Design review: an antibody Fv against a Streptomyces acidiscabies PIN domain-containing protein

The binder covers a mostly helical surface on a PIN domain-containing protein from Streptomyces acidiscabies, where aromatic and aliphatic side chains lie among charged ones. All structures and binding changes described here are computed predictions, and none is measured.

The target sequence, possibly one domain of the protein: MVIDTSSFVSPLSEGIREEGREQGRKEGLVEAGVHGLLFLLDRRGVEIPDSDRDLISSCTNLAALYRWFDRAITATTMDEVFAGDTSD

The starting Fv: VH: QVQLVQSGSEVKKPGASVTVSCKASGYPFEFYFIHWVRQAPGQGLEWIGWILMFSGQTNYGQKFEDRVSMTRETSISTAYMELRSLRSDDTAVYYCLTLIFTYYQLNDYWGQGTLVTVSS VL: DIQMTQSPSTLSASVGDRVTITCRASQTVKTSVAWYQQKPGKAPNILIYKASNLANGVPARFSGGGSGTEFTLTISGLQPDDFATYYCQQDKGLSWTFGQGTKVEIK

Backbone model:
């Protein structure tokens, strides 16, 4: 999210603008990760149950999306995509 | 907007190597594949391979597996394709491209192409 | 390794014609087929993905069909801008294969 404060410029307003720009970048990556992961799995012919599709579509955790995408390169089932997600 | 810009034309001798670069801009680079496709003069399209930008994982066409290396530098959003042990039949235009699927719309974006000429 | 075979190799047609290009896969690719258009001196651009879906910005006179091993690209009401070379492509796996191309020429 980017907040436009161009009508006055101060150290605080510059900090708010940078913070908003960084948040927008993260949101764009999450969106790309969700769309990219679903597209990849569909192209590979992996069956995606509706509950798993909903889980991916609502995900905002970028680290999880990177892990799932990496596994989706070779996975043949959704269990394989999610299985390592408890890697705490 | 989304743009892929490739390095310039190359003239090489048989046995040499060539590296073509592809600089991406205007989209979040990480979750997309960069594909490389070539086209010899008067011929069809031939897929060489892809690289996944966040991980650096690659997949090469069987014909190229022992001669090609694909890499990327994420900090400058750039992919590289190196083809080694060049032969005259490697003369072709080399393209990079990406497919972006968002909001249920598919767009393809191609680099401008890089002519590699291999001649003795 | 999945082979993609297009027919015809060359097709002569007039503006306004309905043309159909066929593509055969050596084994089932389900609906994982794309079609590309390429004009001389230009990079290709995608027309169709998943056998029948129009890519963004592609005119409705283009349509795709088929599944399994047999696929078609149809242009209804050929326009001057459509004289180009067309390629089918399978993308079922993460390895791509292109057909050899079909050149559509003005009659």
């Amino acid at each position: 999210m980017v907040i436009d404060t161009s009508s006055f410029v101060s150290p605080l307003s510059e900090g708010i603008r940078e913070e908003g720009r960084e948040q927008g970048r993260k949101e764009g990556l999450v969106e790309a990760g969700v769309h990219g992961l679903l597209f990849l799995l569909d192209r590979r012919g992996v069956e995606i149950p509706d509950s798993d599709r909903d889980l991916i579509s609502s995900c905002t955790n970028l680290a999880a999306l990177y892990r799932w995408f990496d596994r989706a390169i070779t996975a043949t089932t959704m269990d394989e995509v999610f299985a390592g997600d408890t890697s705490d | 907007q989304v743009q892929l810009v490739q390095s310039g034309s190359e003239v090489k001798k048989p046995g040499a190597s060539v590296t073509v670069s592809c600089k991406a801009s205007g989209y979040p680079f990480e979750f997309y594949f960069i594909h490389w496709v070539r086209q010899a003069p008067g011929q069809g399209l031939e897929w060489i391979g892809w690289i996944l930008m966040f991980s650096g994982q690659t997949n090469y066409g069987q014909k190229f597996e022992d001669r090609v290396s694909m890499t990327r530098e994420t900090s400058i959003s750039t992919a590289y394709m190196e083809l080694r042990s060049l032969r005259s039949d490697d003369t072709a235009v080399y393209y990079c491209l990406t497919l972006i699927f968002t909001y249920y719309q598919l767009n393809d974006y191609w680099g401008q192409g890089t002519l590699v000429t291999v001649s003795s | 390794d999945i082979q993609m075979t297009q027919s015809p190799s060359t097709l002569s047609a007039s503006v306004g014609d309905r043309v159909t290009i066929t593509c055969r896969a050596s084994q089932t690719v389900k609906t994982s087929v794309a079609w590309y258009q390429q004009k001389p001196g230009k990079a290709p651009n995608i027309l169709i993905y998943k056998a029948s879906n129009l890519a963004n910005g592609v005119p409705a006179r283009f349509s795709g069909g088929g599944s399994g091993t047999e696929f078609t690209l149809t242009i209804s009401g050929l326009q001057p801008d459509d004289f180009a070379t067309y390629y089918c492509q399978q993308d079922k796996g993460l390895s791509w294969t292109f057909g050899q191309g079909t050149k559509v020429e003005i009659k």

Numbering is sequential along each chain. Binder residues are marked VH or VL, and unmarked residues belong to the target. Each mutant is built on the current lead, initially the starting Fv.

The first mutant is VH F31W+Y32S+F54I+L106I. In CDR-H1, VH Phe31 nestles among Leu29, Ala32, Gly33, Leu62, Leu65, Tyr66 and Phe69, and VH Tyr32 touches Ala32. VH Phe54 covers Tyr66, Phe69 and Asp70, while VH Leu106 meets Phe39. The predicted outcome is a large loss of affinity. No reliable pose emerges. Tryptophan may overfill the pocket, though the other mutations could contribute.

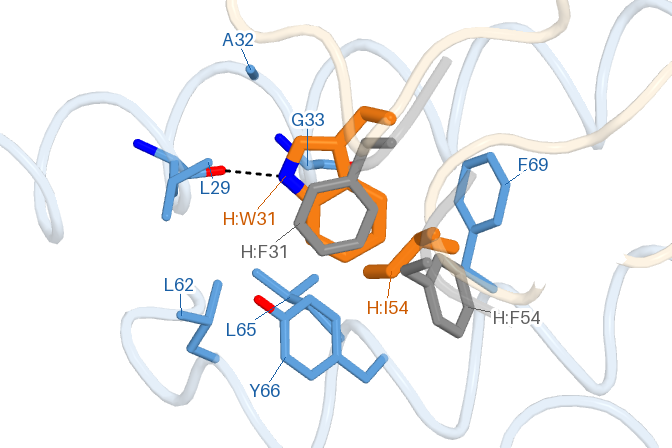
VH F31W+F54I near Leu29, Tyr66 and Phe69, with old side chains gray, new ones orange and target residues blue. Throughout, dashed lines are the polar contacts of just the one model drawn; the text counts only contacts that most of the models share.

VH Y32S + VL D91T alters the Ala32 contact and the CDR-L3 aspartate that forms a salt bridge with Arg43. This mutant is predicted to bind far less tightly than the current lead. The serine makes no lasting contact, while the threonine and VL Trp96 rest against Arg43. Leaving that arginine without an acidic partner is a plausible cost.

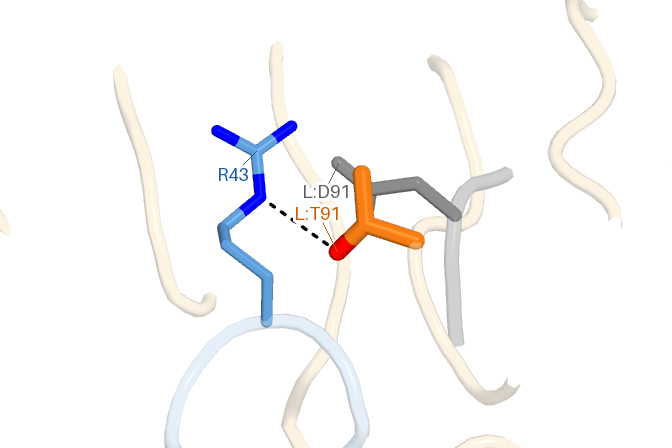
VL D91T beside Arg43.

VH F31P+L52Q+F101T + VL L94I replaces the pocket phenylalanine, VH Leu52 on Phe69 and Ile73, VH Phe101 on Phe39, and VL Leu94 on Arg44 and Ile73. The set pushes predicted binding sharply downward. The Fv cannot be placed with confidence, perhaps because so much nonpolar surface disappears at once.

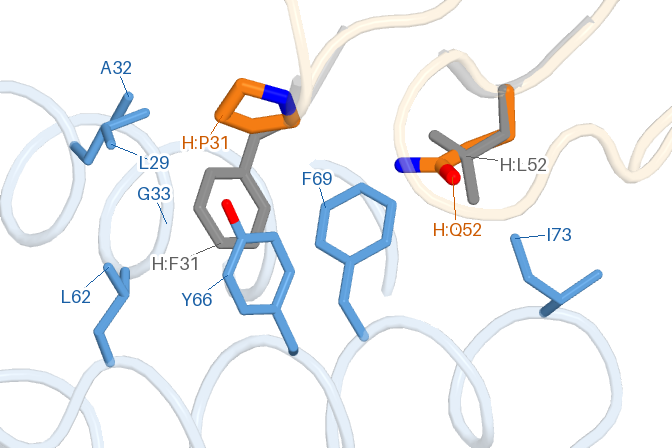
VH F31P+L52Q overlaid on the current lead's pose, near Tyr66, Phe69 and Ile73.

In VH S55T+Y103T, the CDR-H2 serine has no stable contact, while the CDR-H3 tyrosine hydrogen-bonds to Glu31 and lies against His35. The prediction is a large drop in affinity. With no dependable pose, the cause stays unresolved.

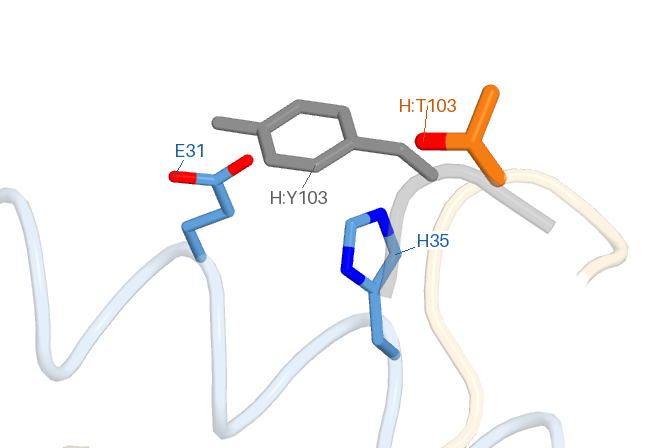
VH Y103T beside Glu31 and His35.

VH F54V + VL D91W+L94Y+W96D changes the ring over Tyr66 and Phe69, the salt bridge to Arg43, the leucine on Arg44 and Ile73, and a tryptophan grazing Arg43. The modelled complex is much weaker than the current lead's. Its geometry is uncertain, so whether the relocated acid reaches Arg43 is unknown.

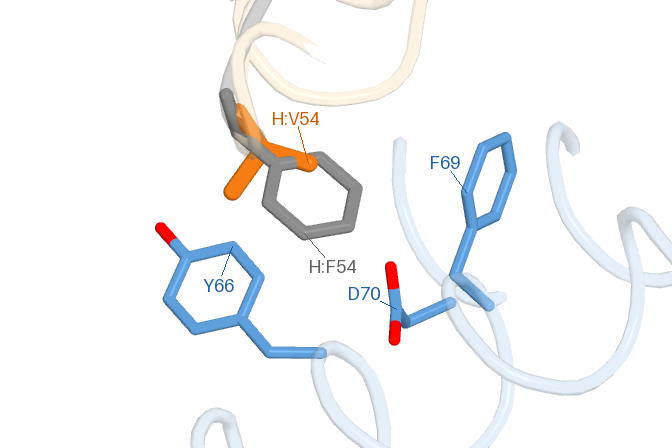
VH F54V near Tyr66, Phe69 and Asp70.

VH F33H + VL L94M swaps a CDR-H1 phenylalanine touching Leu40 and Phe69, along with the leucine on Arg44 and Ile73. Together they send computed binding steeply down. No convincing pose results. A polar histidine may suit those oily neighbours poorly, but its effect is not isolated.

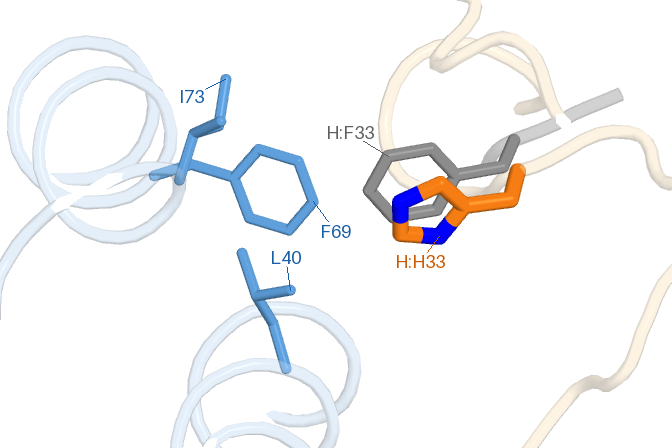
VH F33H among Leu40, Phe69 and Ile73.

VH S55Y+L106V enlarges the noncontacting serine and shortens the CDR-H3 leucine on Phe39. The expected result is a large loss of affinity. The binding mode is unclear, although crowding by the tyrosine is one possible cause.

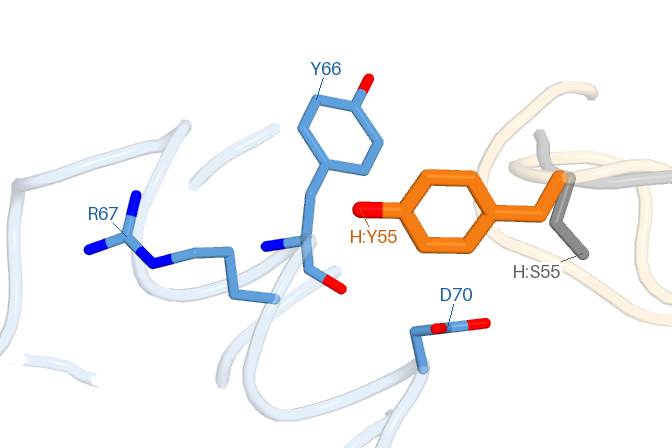
VH S55Y overlaid on the current lead's pose, near Tyr66, Arg67 and Asp70.

VH F101Y+T102L+L106V + VL L94N revises the CDR-H3 contacts with Phe39 and His35 and the CDR-L3 contact with Arg44 and Ile73. It is predicted to bind about as tightly as the current lead, and is not kept. VH Tyr101 and VH Val106 retain Phe39, the tyrosine adds His35, VH Leu102 adds Glu31, and VL Asn94 keeps only Ile73. These positions seem tolerant, which casts suspicion on VH S55Y in the previous mutant.

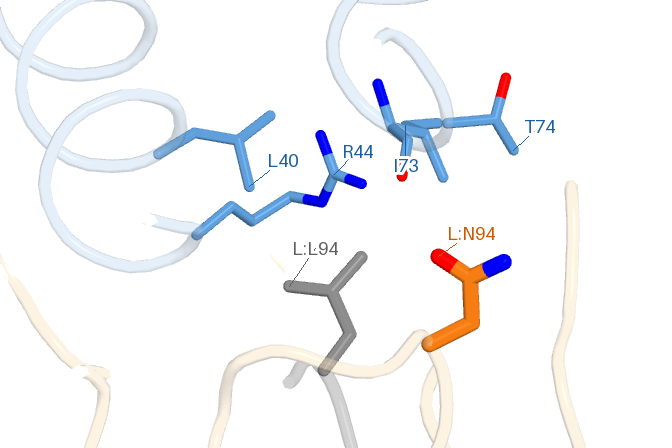
VL L94N near Leu40, Arg44, Ile73 and Thr74.

VH E30D+Q57R changes a CDR-H1 glutamate resting on Leu29 and a CDR-H2 glutamine that just brushes Asp70 and Ile73. The pair moves predicted binding upward, and this mutant becomes the current lead. VH Asp30 keeps Leu29 and hydrogen-bonds to Tyr66. VH Arg57 forms a salt bridge with Asp70, hydrogen-bonds to its backbone and lies along Ile73. Matching polar groups around the hydrophobic patch probably helps, though the credit cannot be divided.

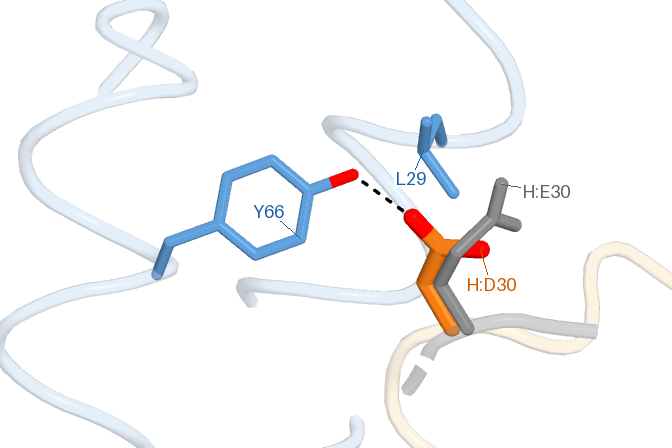
VH E30D beside Leu29 and Tyr66.

VH Y32S+Q105R + VL D91T+W96E revisits the Ala32 contact and the Arg43 salt bridge, adding two positions without steady contacts. The predicted outcome is a gain of affinity, and all four mutations enter the current lead. VL Glu96 now forms the salt bridge with Arg43, while VL Thr91 hydrogen-bonds to that residue's backbone. Neither new VH residue engages the target. Since VH Y32S + VL D91T fared badly earlier, the replacement acid is a likely source of the rescue, although the background also differs.

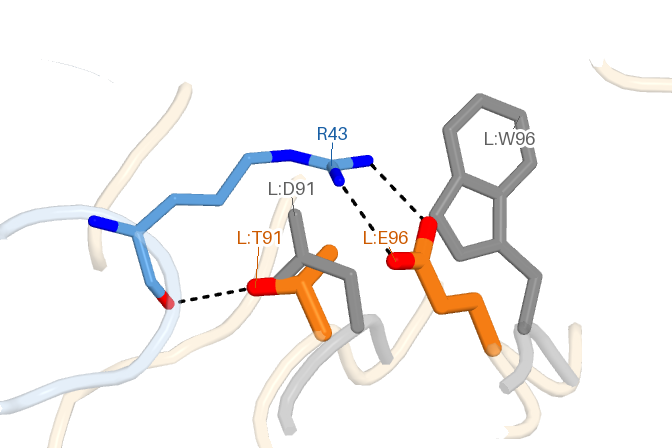
VL D91T+W96E around Arg43.

VH F31L+R57L+T102R+Y103R replaces the pocket ring, the partner of Asp70, and the CDR-H3 residues on His35 and Glu31. The mutant is expected to bind far more weakly than the current lead. No trustworthy pose is found. An underfilled pocket, a missing salt bridge and adjacent positive charges could each be responsible.

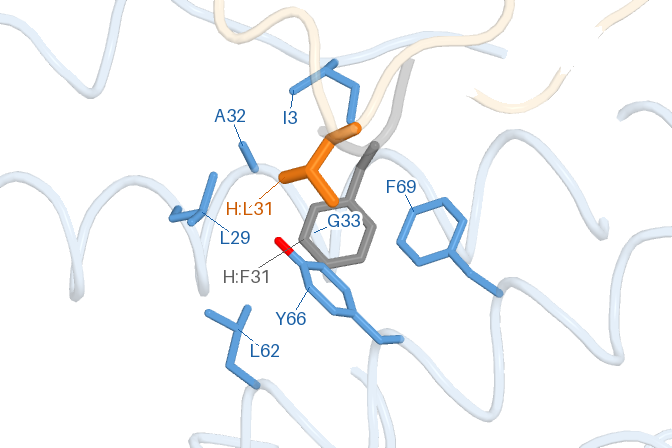
VH F31L near Leu29, Ala32, Leu62, Tyr66 and Phe69.

VH N107F + VL K92Y puts rings in place of an asparagine with no steady contact and a lysine skimming Arg44. Computed binding hardly moves, and the current lead stands. The phenylalanine stays out of contact and the tyrosine only skims Arg44, so they probably bury little target surface. New hydrogen bonds elsewhere bring no evident benefit.

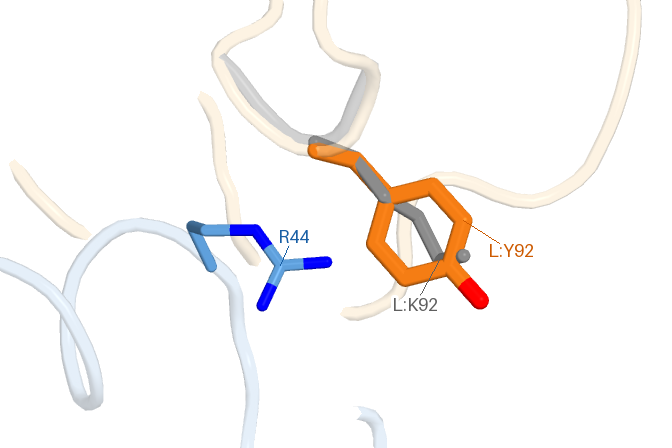
VL K92Y beside Arg44.

VH D30K+F54V+L106F + VL S32D alters the hydrogen bond to Tyr66, the ring on Tyr66 and Phe69, the leucine on Phe39, and a CDR-L1 serine hydrogen-bonded to the Arg43 backbone. The prediction is a large loss of affinity. VH Val54 and VH Phe106 still reach their partners, but VH Lys30 and VL Asp32 forfeit the hydrogen bonds, which may explain part of the decline.

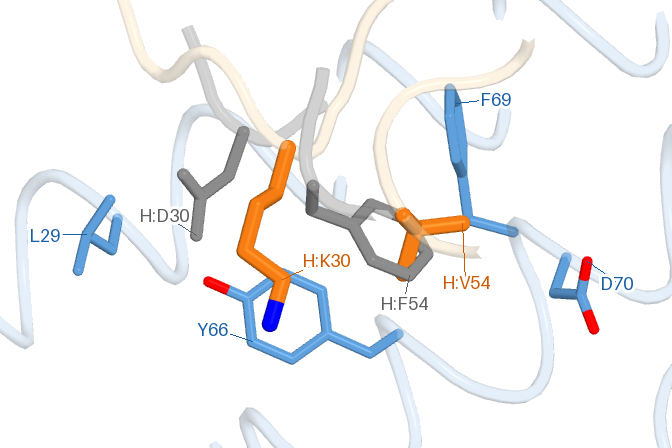
VH F54V+D30K near Leu29, Tyr66, Phe69 and Asp70.

VH D30F+R57K exchanges the aspartate on Leu29 and Tyr66 and the arginine on Asp70 and Ile73. Modelled binding is much weaker than the current lead's. The phenylalanine touches only Leu29. The lysine preserves the salt bridge but loses the backbone hydrogen bond and Ile73, suggesting that charge pairing alone does not replace what these two positions supplied.

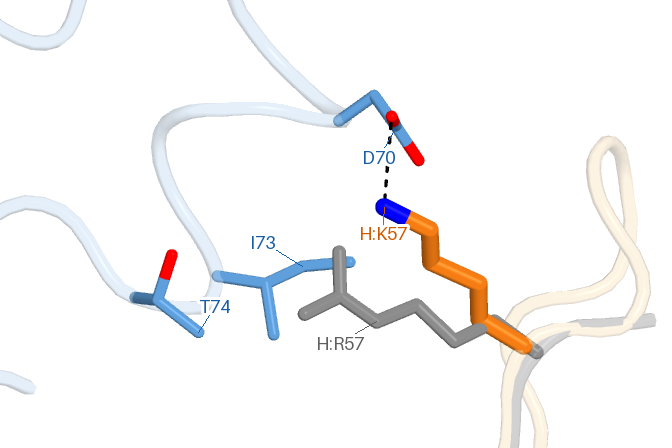
VH R57K near Asp70, Ile73 and Thr74.

VH L99F+Y103E changes a CDR-H3 leucine on Phe39 and the tyrosine on Glu31 and His35. This leaves predicted binding roughly level, and neither mutation is kept. VH Phe99 reaches both Phe39 and Arg43, while VH Glu103 loses Glu31 and scarcely meets His35. Either the tyrosine is dispensable or the added contacts offset its loss.

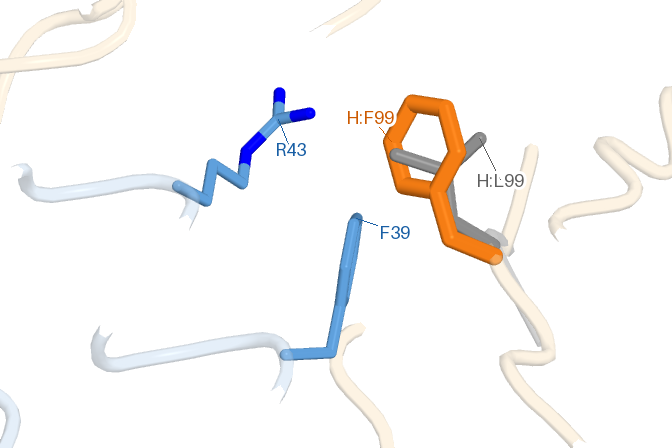
VH L99F beside Phe39 and Arg43.

VH T102G+Y103A+N107S + VL E96S trims the residues on His35 and Glu31, a noncontacting asparagine, and the acid paired with Arg43. The computed result is a loss of affinity. The glycine and alanine only graze His35, and the salt bridge is gone. Both reduced packing and an unpaired Arg43 are reasonable explanations.

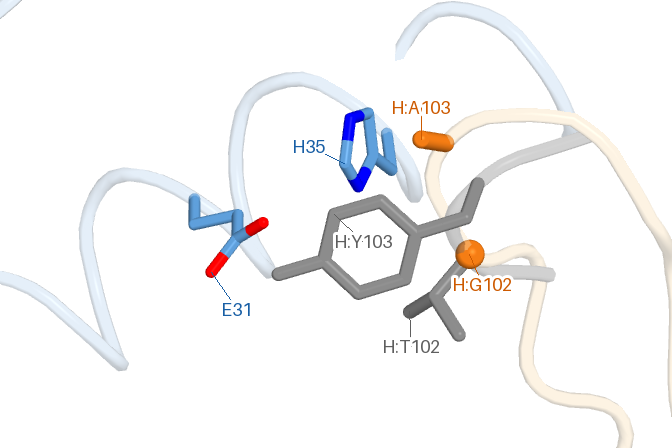
VH Y103A+T102G beside Glu31 and His35.

VH Y103F + VL S32D changes the residues hydrogen-bonded to Glu31 and the Arg43 backbone, respectively. The mutant is predicted to bind far less tightly than the current lead. The phenylalanine keeps its packing without the hydrogen bond. The aspartate sits loosely by Asp42 through Gly45, and VL Thr91 also loses its backbone bond. A carboxylate probably fits poorly near backbone carbonyls and Asp42.

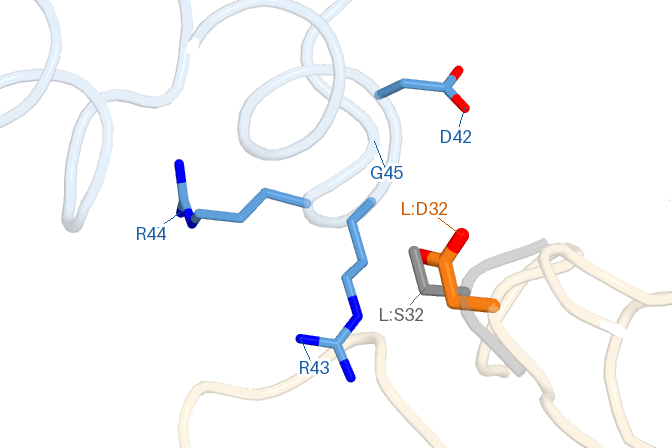
VL S32D near Asp42, Arg43, Arg44 and Gly45.

VL S32D+L94I changes the same serine along with the leucine that now touches Thr74. The pair drives expected binding strongly downward. The isoleucine loses contact, both backbone bonds to Arg43 vanish again, and VL Lys50 trades its salt bridge with Asp42 for a backbone hydrogen bond. VL S32D is never tested alone, but every mutant carrying it fares badly, making it the likely cause.

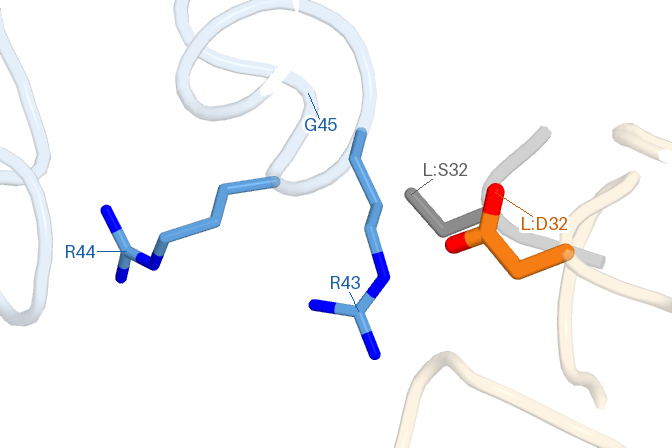
VL S32D near Arg43, Arg44 and Gly45.

The best design overall carries VH E30D+Y32S+Q57R+Q105R + VL D91T+W96E. Its interface is confidently modelled, and it is predicted to bind far better than the start.

Its sequence: VH: QVQLVQSGSEVKKPGASVTVSCKASGYPFDFSFIHWVRQAPGQGLEWIGWILMFSGRTNYGQKFEDRVSMTRETSISTAYMELRSLRSDDTAVYYCLTLIFTYYRLNDYWGQGTLVTVSS VL: DIQMTQSPSTLSASVGDRVTITCRASQTVKTSVAWYQQKPGKAPNILIYKASNLANGVPARFSGGGSGTEFTLTISGLQPDDFATYYCQQTKGLSETFGQGTKVEIK

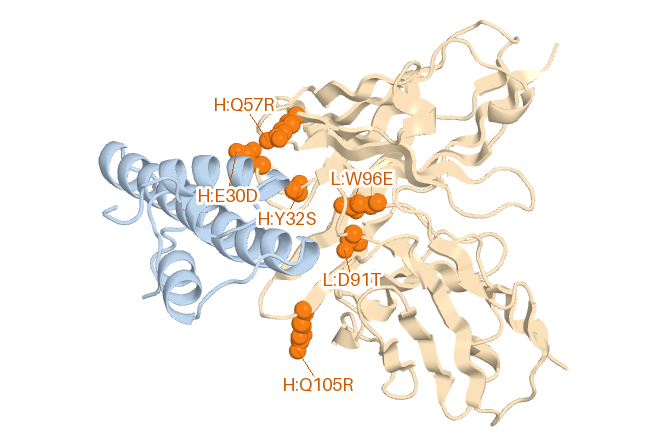
The final complex, with the target pale blue, the binder pale orange and side chains that differ from the start as orange spheres.

The predictions favor a hydrophobic centre with well-matched polar groups around it. VH Phe31 fills the pocket bordered by Ala32, Leu62, Tyr66 and Phe69, while VH Phe33, VH Trp50, VH Leu52 and VH Phe54 cover the patch around Phe69 and Ile73. Every mutant altering this group fares badly, though always with other mutations present. Phe39 takes nonpolar or aromatic side chains at VH 99, 101 and 106, with some latitude in size.

Around that centre, the predictions favor aspartate at VH 30 for Tyr66, arginine at VH 57 for Asp70, and an acid for Arg43, best supplied here by VL Glu96. The small hydroxyl residues VL Ser32 and VL Thr91 suit the Arg43 backbone. The changes to avoid are aspartate at VL 32, leaving Arg43 without a countercharge, replacing the central phenylalanines and, more tentatively, adding bulk at VH 55.